# An antibody Fv against a Bradyrhizobium IF-2 N-terminal domain-containing protein

Target sequence: MTDSSAELARLMKVSEAIVAELERQGVADAVADLGFDPMRMAKAVIRAADGDVVPFPGATRPGPTSSG

Starting Fv: VH: QITLKESGPTLVKPTQTLTLTCTVSGFSLTKGFVHWIRQPPGKALEWLGVIYKKGSAKYNAAFMSRLTITKDNSKNQVVLTMNNMDPVDTATYYCARLVWVILSFDYWGQGTLVTVSS VL: DIQMTQSPSSLSASVGDRVTITCKASQDVSYNLAWYQQKPGKAPKLLIYDTSIRYTGVPDRFSGSGYGTDFTFTISSLQPEDIATYFCQQSYGGIITFGQGTKLEIK

Predicted structure:
């Protein structure tokens, strides 16, 4: 499996999880009617999970941690 | 095997109401968004509207005054009703499934040509 | 409503040629752009979604690129079976509009 094939598979898995949760919460139709894009949301979620650690306001940058 | 099939009259007279039925198989109407799309001969596809999973609908503003889309989950059917037909409404009418995660139509019915003439 | 304008309206090319079709949106549609192939008397067939992702089973000679308002569809080496009309479709904001199509012929 190539890197881009694995990236797409992960993106689709996260996208489908987002849709499934919106369905479980009973808001899928309303959210779809507004033009929600699950793939764009999935990309944002993956970016946040994979490495964008943002320091808390008022704190000096701590040394490396796994999740802060 | 996912399929969609349009059925209904192929000839209507001006001012009459068109009713078309889309029968789906291989997926639940609670698991996809079914749209109606038409194509006048030799022209571009025109989106008509969508029926959502719980039964609300959204319509193309150009058609909404004479267009109704409904569904019956137990029969796996989506129904298009278009009032006050005119010869310019002559087109092939398709139902198609939009997959939300890709925002694209992965399965289409074969289409049914509806001719509006006196 | 967002309008999609395709260029060219029709195109003749030889087997093996690189073919490029463009689609312009009247306003920003982000990556929400798909491409379809339609053969005479048949329903459209999905080729590309999200600007550049090939749908399952689509040969890799078909590709797409772009963002925002300007989108390009390319056939890298035209095959005889690629005779068809090609359409773009946008889906931004929950409204669907299609390009007017490009009729592709083999000379």
């Amino acid at each position: 499996m190539t890197d881009s094939s694995a990236e797409l598979a992960r993106l689709m898995k996260v996208s489908e999880a987002i849709v499934a949760e919106l369905e479980r919460q009973g808001v899928a139709d309303a959210v779809a009617d507004l033009g929600f894009d699950p793939m764009r949301m999935a990309k944002a979620v993956i970016r946040a999970a994979d490495g964008d650690v943002v320091p808390f306001p008022g704190a000096t940058r701590p040394g490396p941690t796994s999740s802060g | 095997q996912i399929t969609l099939k349009e059925s209904g009259p192929t000839l209507v007279k001006p001012t009459q109401t068109l009713t078309l039925t889309c029968t789906v198989s291989g997926f639940s109407l609670t698991k996809g968004f079914v749209h109606w799309i038409r194509q006048p001969p030799g022209k571009a596809l025109e989106w008509l509207g969508v029926i959502y999973k719980k039964g609300s609908a959204k319509y193309n503003a150009a058609f909404m005054s004479r267009l109704t889309i409904t569904k019956d989950n137990s029969k796996n059917q989506v129904v298009l009703t278009m009032n006050n037909m005119d010869p310019v409404d002559t087109a092939t009418y398709y139902c198609a499934r939009l997959v939300w995660v890709i925002l694209s139509f992965d399965y289409w019915g074969q289409g049914t040509l509806v001719t509006v003439s006196s | 409503d967002i309008q999609m304008t395709q260029s060219p309206s029709s195109l003749s090319a030889s087997v093996g040629d690189r073919v490029t079709i463009t689609c312009k949106a009247s306003q920003d549609v982000s990556y929400n752009l798909a491409w379809y192939q339609q053969k005479p008397g048949k329903a459209p067939k999905l080729l590309i979604y999200d600007t550049s992702i090939r749908y399952t089973g689509v040969p890799d000679r078909f590709s797409g690129s772009g963002y925002g308002t300007d989108f390009t569809f390319t056939i890298s080496s035209l095959q005889p079976e690629d005779i068809a009309t090609y359409f773009c479709q946008q889906s931004y904001g929950g409204i669907i509009t299609f390009g007017q199509g490009t009729k592709l012929e083999i000379k």

The target is a translation initiation factor IF-2 N-terminal domain-containing protein from Bradyrhizobium, or possibly one domain of it. Numbering is sequential along each chain. Antibody residues are marked VH or VL, and unmarked residues belong to the target.

The site is largely helical. In CDR-H3, VH Trp100 and VH Val101 cover a nonpolar patch that includes Val19, Ala28, Val31, Ala32, Phe36 and Pro38. CDR-H2 meets the acidic Glu23, Asp29 and Asp33, while VL gathers around Met39 and its charged neighbours Asp37, Arg40 and Lys43.

All structures and effects on binding are computed, not measured. Each step mutates the best design so far, called the baseline, and is compared with it.

## Step 1: VL Asp50 to Tyr

Mutating VL Asp50 to Tyr in CDR-L2 is predicted to be beneficial, and the variant becomes the baseline. The aspartate forms salt bridges with Arg40 and Lys43 but lies near the like-charged Asp37. Tyrosine gives up both bridges and still rests against Met39, while VL Tyr31 loosens from Arg40 and VL Tyr49 from Met39. Relief of repulsion, together with an aromatic face for the methionine, may outweigh these losses.

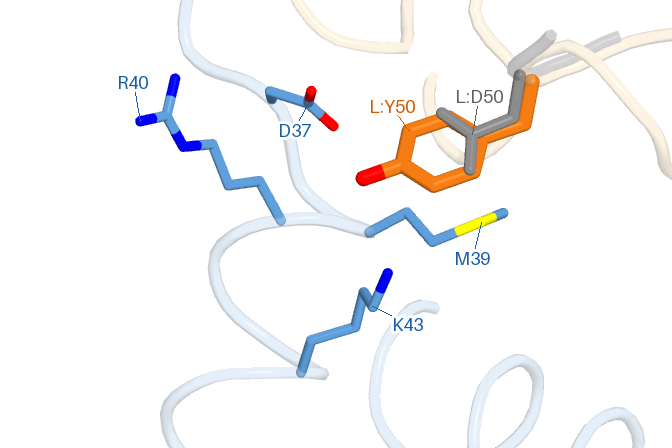
VL Asp50 to Tyr, with the old side chain gray, the new one orange, and target Asp37, Met39, Arg40 and Lys43 blue. Only one of the repeated predictions is pictured each time, with dashes for its possible hydrogen bonds; a bond that most other predictions lack is treated as absent in the text.

## Step 2: VL Tyr50 to Asn

With VL Tyr50 to Asn, predicted affinity is much lower, so tyrosine stays. Both side chains touch Met39, but the small polar amide offers less surface to a thioether. Since asparagine is also uncharged, avoiding repulsion from Asp37 is unlikely to be the whole advantage of tyrosine.

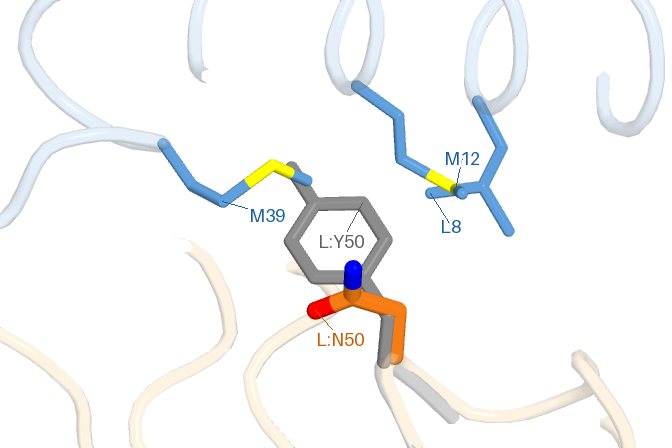
VL Tyr50 to Asn near Leu8, Met12 and Met39, with the old binder superposed on the new pose.

## Step 3: VH Lys53 to Arg

VH Lys53 to Arg, in CDR-H2, is predicted to be neutral and is not kept. Arginine preserves the salt bridge to Glu23 and the main-chain hydrogen bond to Asp29. It also packs against Glu23, to no evident advantage.

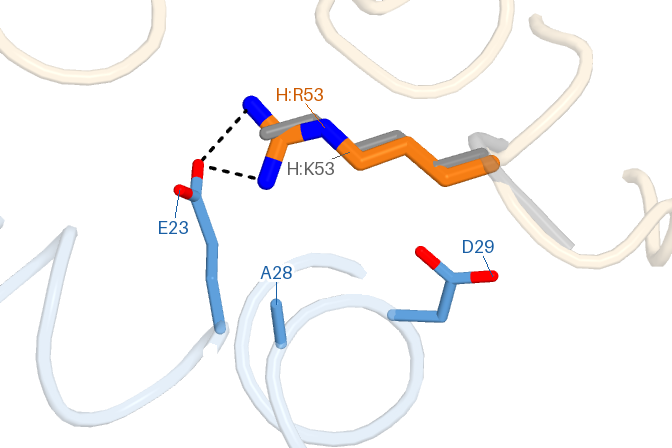
VH Lys53 to Arg beside Glu23, Ala28 and Asp29.

## Step 4: VH Val101 to Asn

The variant carrying VH Val101 to Asn is expected to be a far weaker binder and is discarded. This CDR-H3 valine lies along a helix, against Met12, Ser15, Glu16 and Val19. Asparagine yields no reliable model of the complex, so its contacts are unknown. A plausible cause is the cost of stripping water from an amide to place it on a partly nonpolar surface.

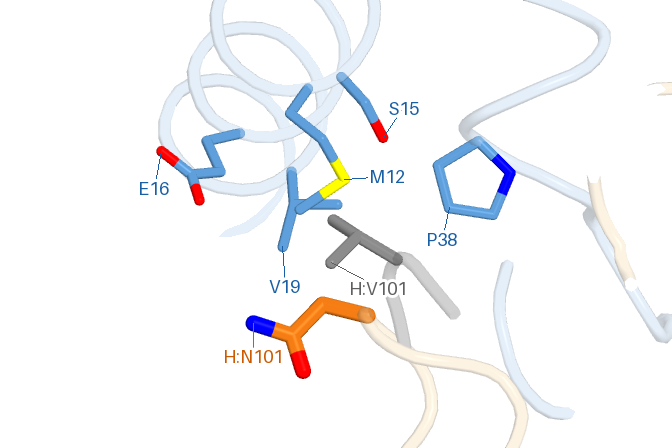
VH Val101 to Asn with Met12, Ser15, Glu16, Val19 and Pro38.

## Step 5: VL Tyr31 to Phe and VL Tyr49 to Ile

Combining VL Tyr31 to Phe in CDR-L1 with VL Tyr49 to Ile in the framework is expected to reduce affinity, and neither is retained. At VL 31, a glancing contact with Lys43 becomes packing against Met39 and Lys43. At VL 49, tyrosine grazes Met12 and Met39, whereas isoleucine has no consistent partner. Losing that ring may cost more than the other position gains, but the two effects are not separated.

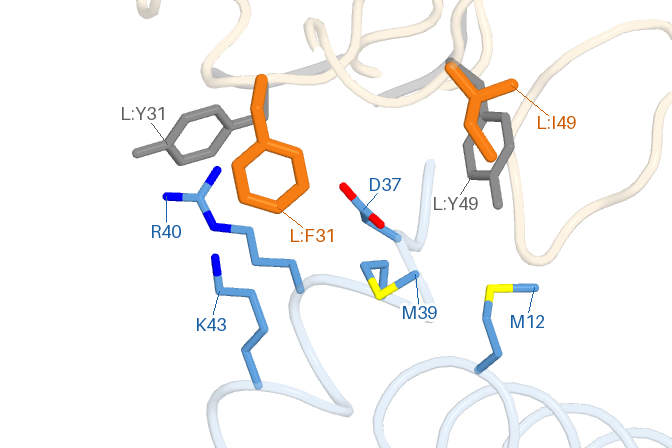
VL Tyr31 to Phe and VL Tyr49 to Ile around Met12, Asp37, Met39, Arg40 and Lys43.

## Step 6: VH Val101 to Ile and VL Tyr49 to Trp

Together, VH Val101 to Ile and VL Tyr49 to Trp rank about level with the baseline, which stands. Isoleucine keeps the partners of valine and adds Met39, and tryptophan presses on Met12 and Met39 where tyrosine only skims them. Meanwhile, VL Asn32 loses its hydrogen bond to Asp37. The larger hydrophobic groups appear to fit, with gains and losses perhaps cancelling.

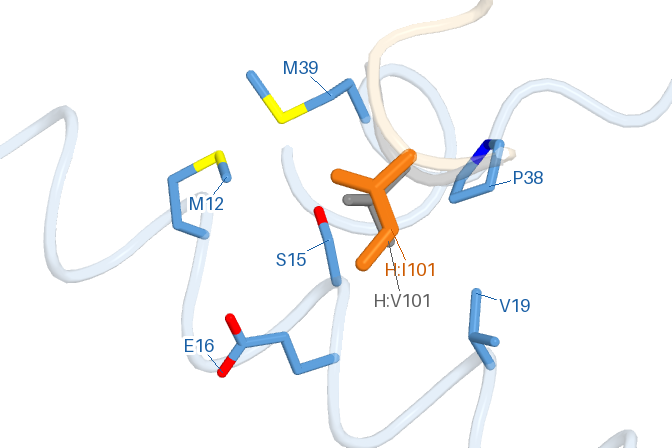
VH Val101 to Ile with Met12, Ser15, Glu16, Val19, Pro38 and Met39.

## Step 7: VL Tyr50 to Phe

VL Tyr50 to Phe is predicted to be strongly deleterious and is rejected. Tyrosine lies against Met39, but the phenylalanine variant cannot be placed on the target with confidence. Only the hydroxyl differs, which suggests that a ring alone is insufficient. The Met39 contact does not explain so large an effect.

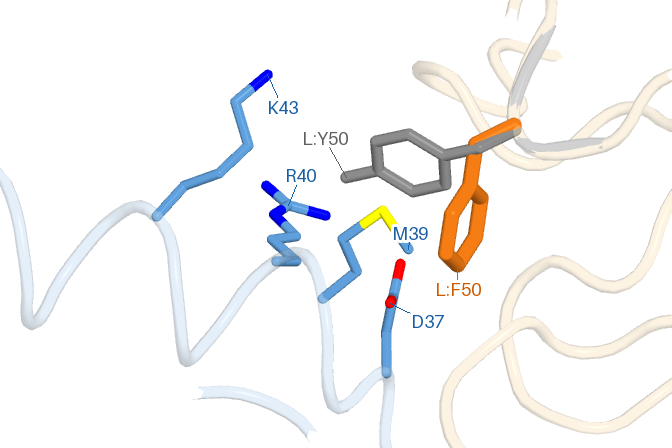
VL Tyr50 to Phe near Asp37, Met39, Arg40 and Lys43, with the variant superposed on the earlier design's pose.

## Step 8: VH Lys53 to Ser and VH Trp100 to Phe

Pairing VH Lys53 to Ser with VH Trp100 to Phe is expected to enhance affinity, and both mutations join VL Tyr50 in the baseline. Serine gives up the Glu23 salt bridge but keeps the main-chain hydrogen bond to Asp29. Phenylalanine loses the indole's contact with Leu22 and its hydrogen bond to the Phe36 backbone, yet still covers Val19, Ala28, Val31, Ala32, Phe36 and Pro38.

Nearby, VH Lys54 gains packing against Gly26 and VH Leu103 against Pro38, while VH Val101 leaves Met12. The smaller side chains may let the loops settle more favorably, although neither mutation can be credited alone.

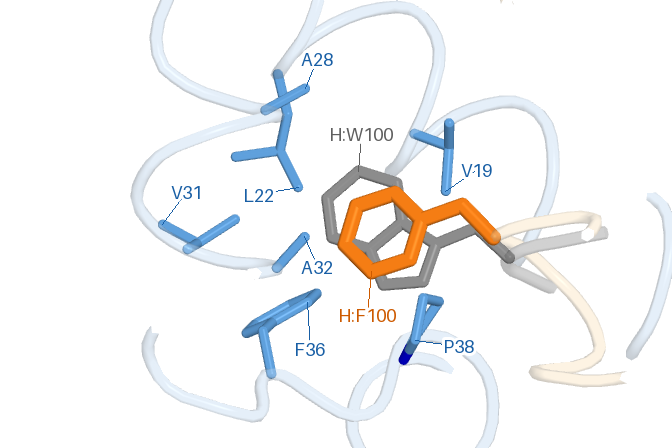
VH Trp100 to Phe among Val19, Leu22, Ala28, Val31, Ala32, Phe36 and Pro38.

## Step 9: VL Tyr50 to Asp

The reversion VL Tyr50 to Asp ranks far lower and is dropped. In this baseline, tyrosine both touches Met39 and hydrogen-bonds to the Arg40 backbone. Aspartate keeps the Met39 contact and trades the hydrogen bond for a salt bridge to Arg40, but again sits close to Asp37. VH Leu103 also parts from Pro38, and VL Ile53 from Met39. As in step 1, ion pairing seems unable to repay the repulsion and the missing phenol.

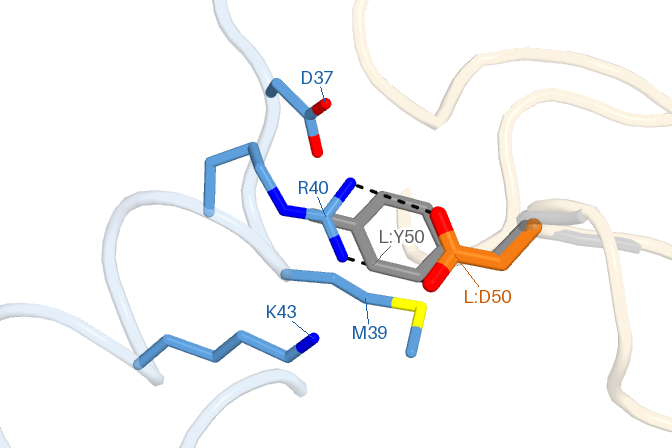
VL Tyr50 to Asp beside Asp37, Met39, Arg40 and Lys43.

## Step 10: VH Ser56 to Tyr and VL Gly93 to Tyr

With VH Ser56 to Tyr in CDR-H2 and VL Gly93 to Tyr in CDR-L3, predicted affinity is much lower, and the baseline holds. The serine brushes Asp29, but its replacement finds no stable contact. The glycine skirts Asp33, Leu34 and Gly35, and tyrosine there only grazes Gly35. VH Phe33 gains contact with Asp29, while VH Tyr52 loses its hydrogen bond to Asp33. One or both rings may disturb the edge of the interface without adding useful packing.

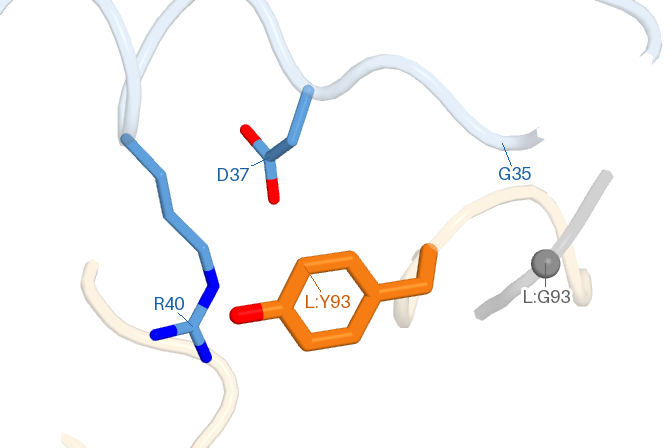
VL Gly93 to Tyr with Gly35, Asp37 and Arg40.

## Step 11: VH Phe33 to Tyr

In CDR-H1, VH Phe33 to Tyr leaves predicted affinity about the same and is not adopted. The ring stays on Ala32 and now also meets Asp29, hydrogen-bonding to its side chain and backbone. VH Lys54, however, stops packing against Asp29. That loss and the cost of desolvation may offset the new bonds.

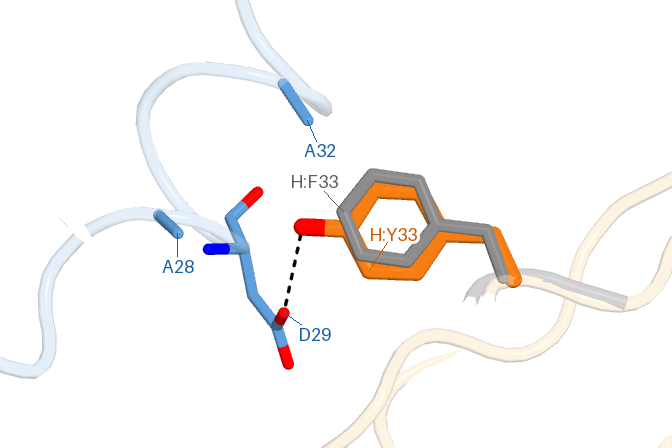
VH Phe33 to Tyr beside Ala28, Asp29 and Ala32.

## Step 12: VH Phe100 to Val

VH Phe100 to Val is expected to reduce affinity sharply, so phenylalanine remains. Of the whole nonpolar patch beneath the ring, valine reaches only Val19. Elsewhere, VL Ile53 loses Met39 and VH Phe33 gains Asp29. Both tryptophan and phenylalanine span the patch, so this position seems to need breadth as well as hydrophobicity.

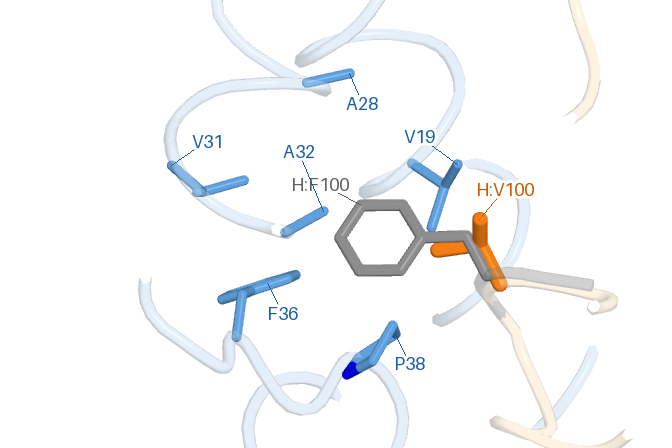
VH Phe100 to Val among Val19, Ala28, Val31, Ala32, Phe36 and Pro38.

## Step 13: VL Ser30 to Asp and VL Tyr50 to Asp

An Fv with VL Ser30 to Asp in CDR-L1 and VL Tyr50 to Asp is expected to be a much weaker binder and is set aside. At VL 30, a faint contact with Arg40 becomes packing and a salt bridge. VL Asp50 still touches Met39 and pairs with Lys43, but lacks the bond to the Arg40 backbone and lies near Asp37. Step 9 shows a large penalty for that mutation alone, and the added bridge evidently does not rescue it.

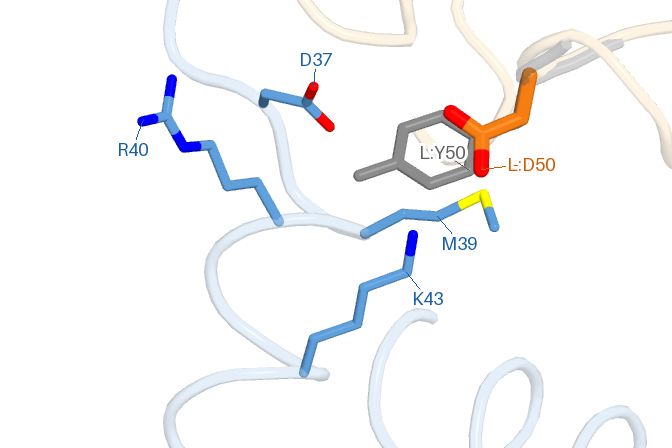
VL Tyr50 to Asp with Asp37, Met39, Arg40 and Lys43.

## Step 14: VH Tyr52 to Trp and VL Gly94 to Phe

The combination of VH Tyr52 to Trp in CDR-H2 and VL Gly94 to Phe in CDR-L3 ranks lower and is not carried forward. Tryptophan keeps the packing against Asp29, Ala32 and Asp33 but loses the hydrogen bond to Asp33. Phenylalanine rests on Ala32, where glycine only brushes Ala32 and Gly35.

VH Ser53 gains a hydrogen bond to Asp29, and VH Lys58 a salt bridge to Asp33. Against this, VH Lys54 loses packing with Asp29, VH Leu103 leaves Pro38, and VL Asn32 loses its bond to Asp37. The added bulk may shift the interface, but the cost cannot be assigned to either mutation.

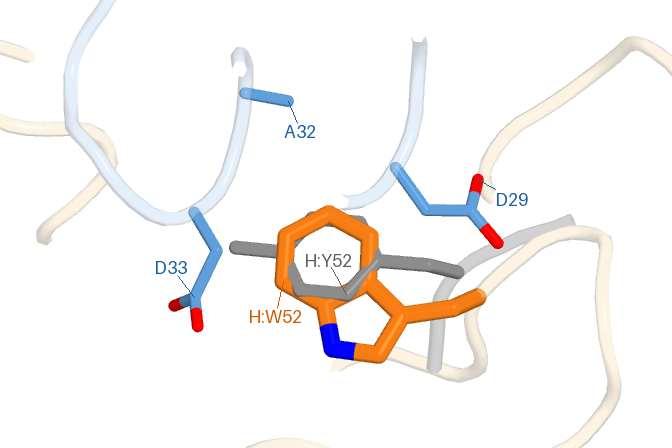
VH Tyr52 to Trp beside Asp29, Ala32 and Asp33.

## Step 15: VL Gly93 to Lys

VL Gly93 to Lys is predicted to be neutral, and glycine is kept. Marginal contacts with Asp33, Leu34 and Gly35 shrink to Gly35 alone. The flexible lysine finds no acidic partner on the target and probably points into solvent.

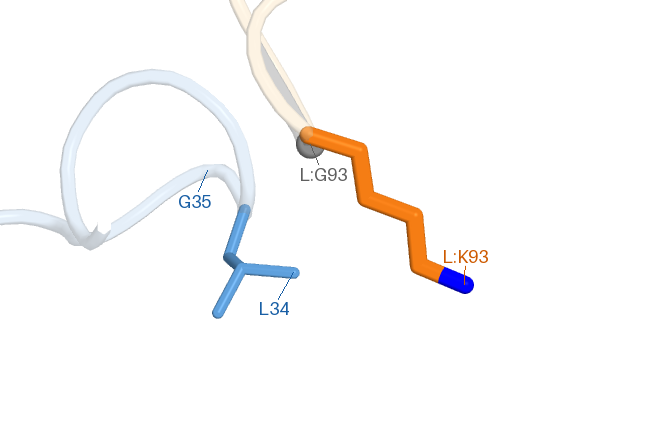
VL Gly93 to Lys near Leu34 and Gly35.

## Step 16: VH Ser53 to Ala and VL Tyr31 to Gly

With VH Ser53 to Ala and VL Tyr31 to Gly, the design ranks about the same, leaving the baseline unchanged. Alanine retains the main-chain bond to Asp29, which needs no particular side chain, and glycine gives up only a light touch on Lys43. The hydrogen bonds from VL Asn32 to Asp37 and from VL Tyr50 to Arg40 disappear, as does the packing of VL Ile53 against Met39. Their loss at no apparent cost cautions against explaining the value of VL Tyr50 by its hydrogen bond alone.

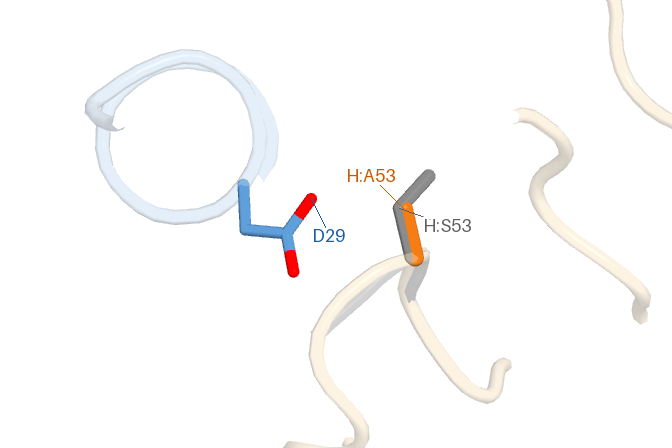
VH Ser53 to Ala beside Asp29.

## The resulting design

The best design is that of step 8, carrying VL Asp50 to Tyr, VH Lys53 to Ser and VH Trp100 to Phe. It ranks far higher than the starting Fv, and its interface is predicted with confidence.

Final Fv: VH: QITLKESGPTLVKPTQTLTLTCTVSGFSLTKGFVHWIRQPPGKALEWLGVIYSKGSAKYNAAFMSRLTITKDNSKNQVVLTMNNMDPVDTATYYCARLVFVILSFDYWGQGTLVTVSS VL: DIQMTQSPSSLSASVGDRVTITCKASQDVSYNLAWYQQKPGKAPKLLIYYTSIRYTGVPDRFSGSGYGTDFTFTISSLQPEDIATYFCQQSYGGIITFGQGTKLEIK

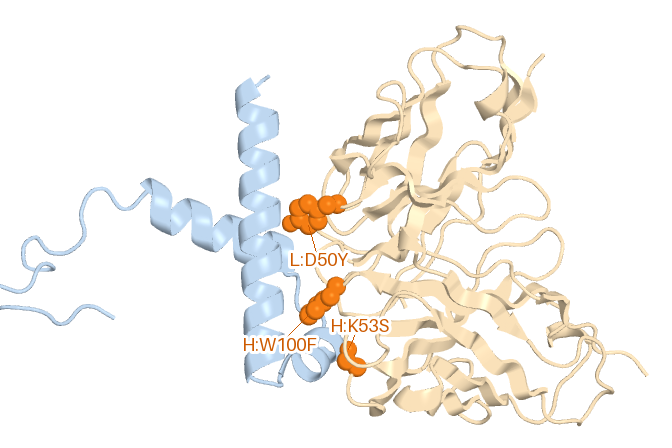
The final complex, with the target pale blue, the binder pale orange, and side chains that differ from the start as orange spheres.

## What this target wants from a binder

The predictions favor a hydrophobic CDR-H3 core. VH 100 needs a broad aromatic side chain to span the patch from Val19 to Pro38, with phenylalanine in the best design. VH 101 suits a branched aliphatic residue, valine or probably isoleucine. Beside Met39, tyrosine at VL 50 is preferred to aspartate, asparagine and even phenylalanine, and an aromatic residue at VL 49 may help.

Around Asp29 and Asp33, the favored design keeps hydrogen bonds from VH Tyr52 and the CDR-H2 backbone. VH 53 can be small, and its salt bridge to Glu23 appears dispensable.

The predictions disfavor a small side chain at VH 100, an amide at VH 101 and a carboxylate at VL 50 next to Asp37. Larger rings along CDR-H2 and CDR-L3 also look unfavorable, though they appear only in paired mutations. Added salt bridges and hydrogen bonds bring no dependable gain in predicted affinity, and the fit of the central side chains seems to matter more.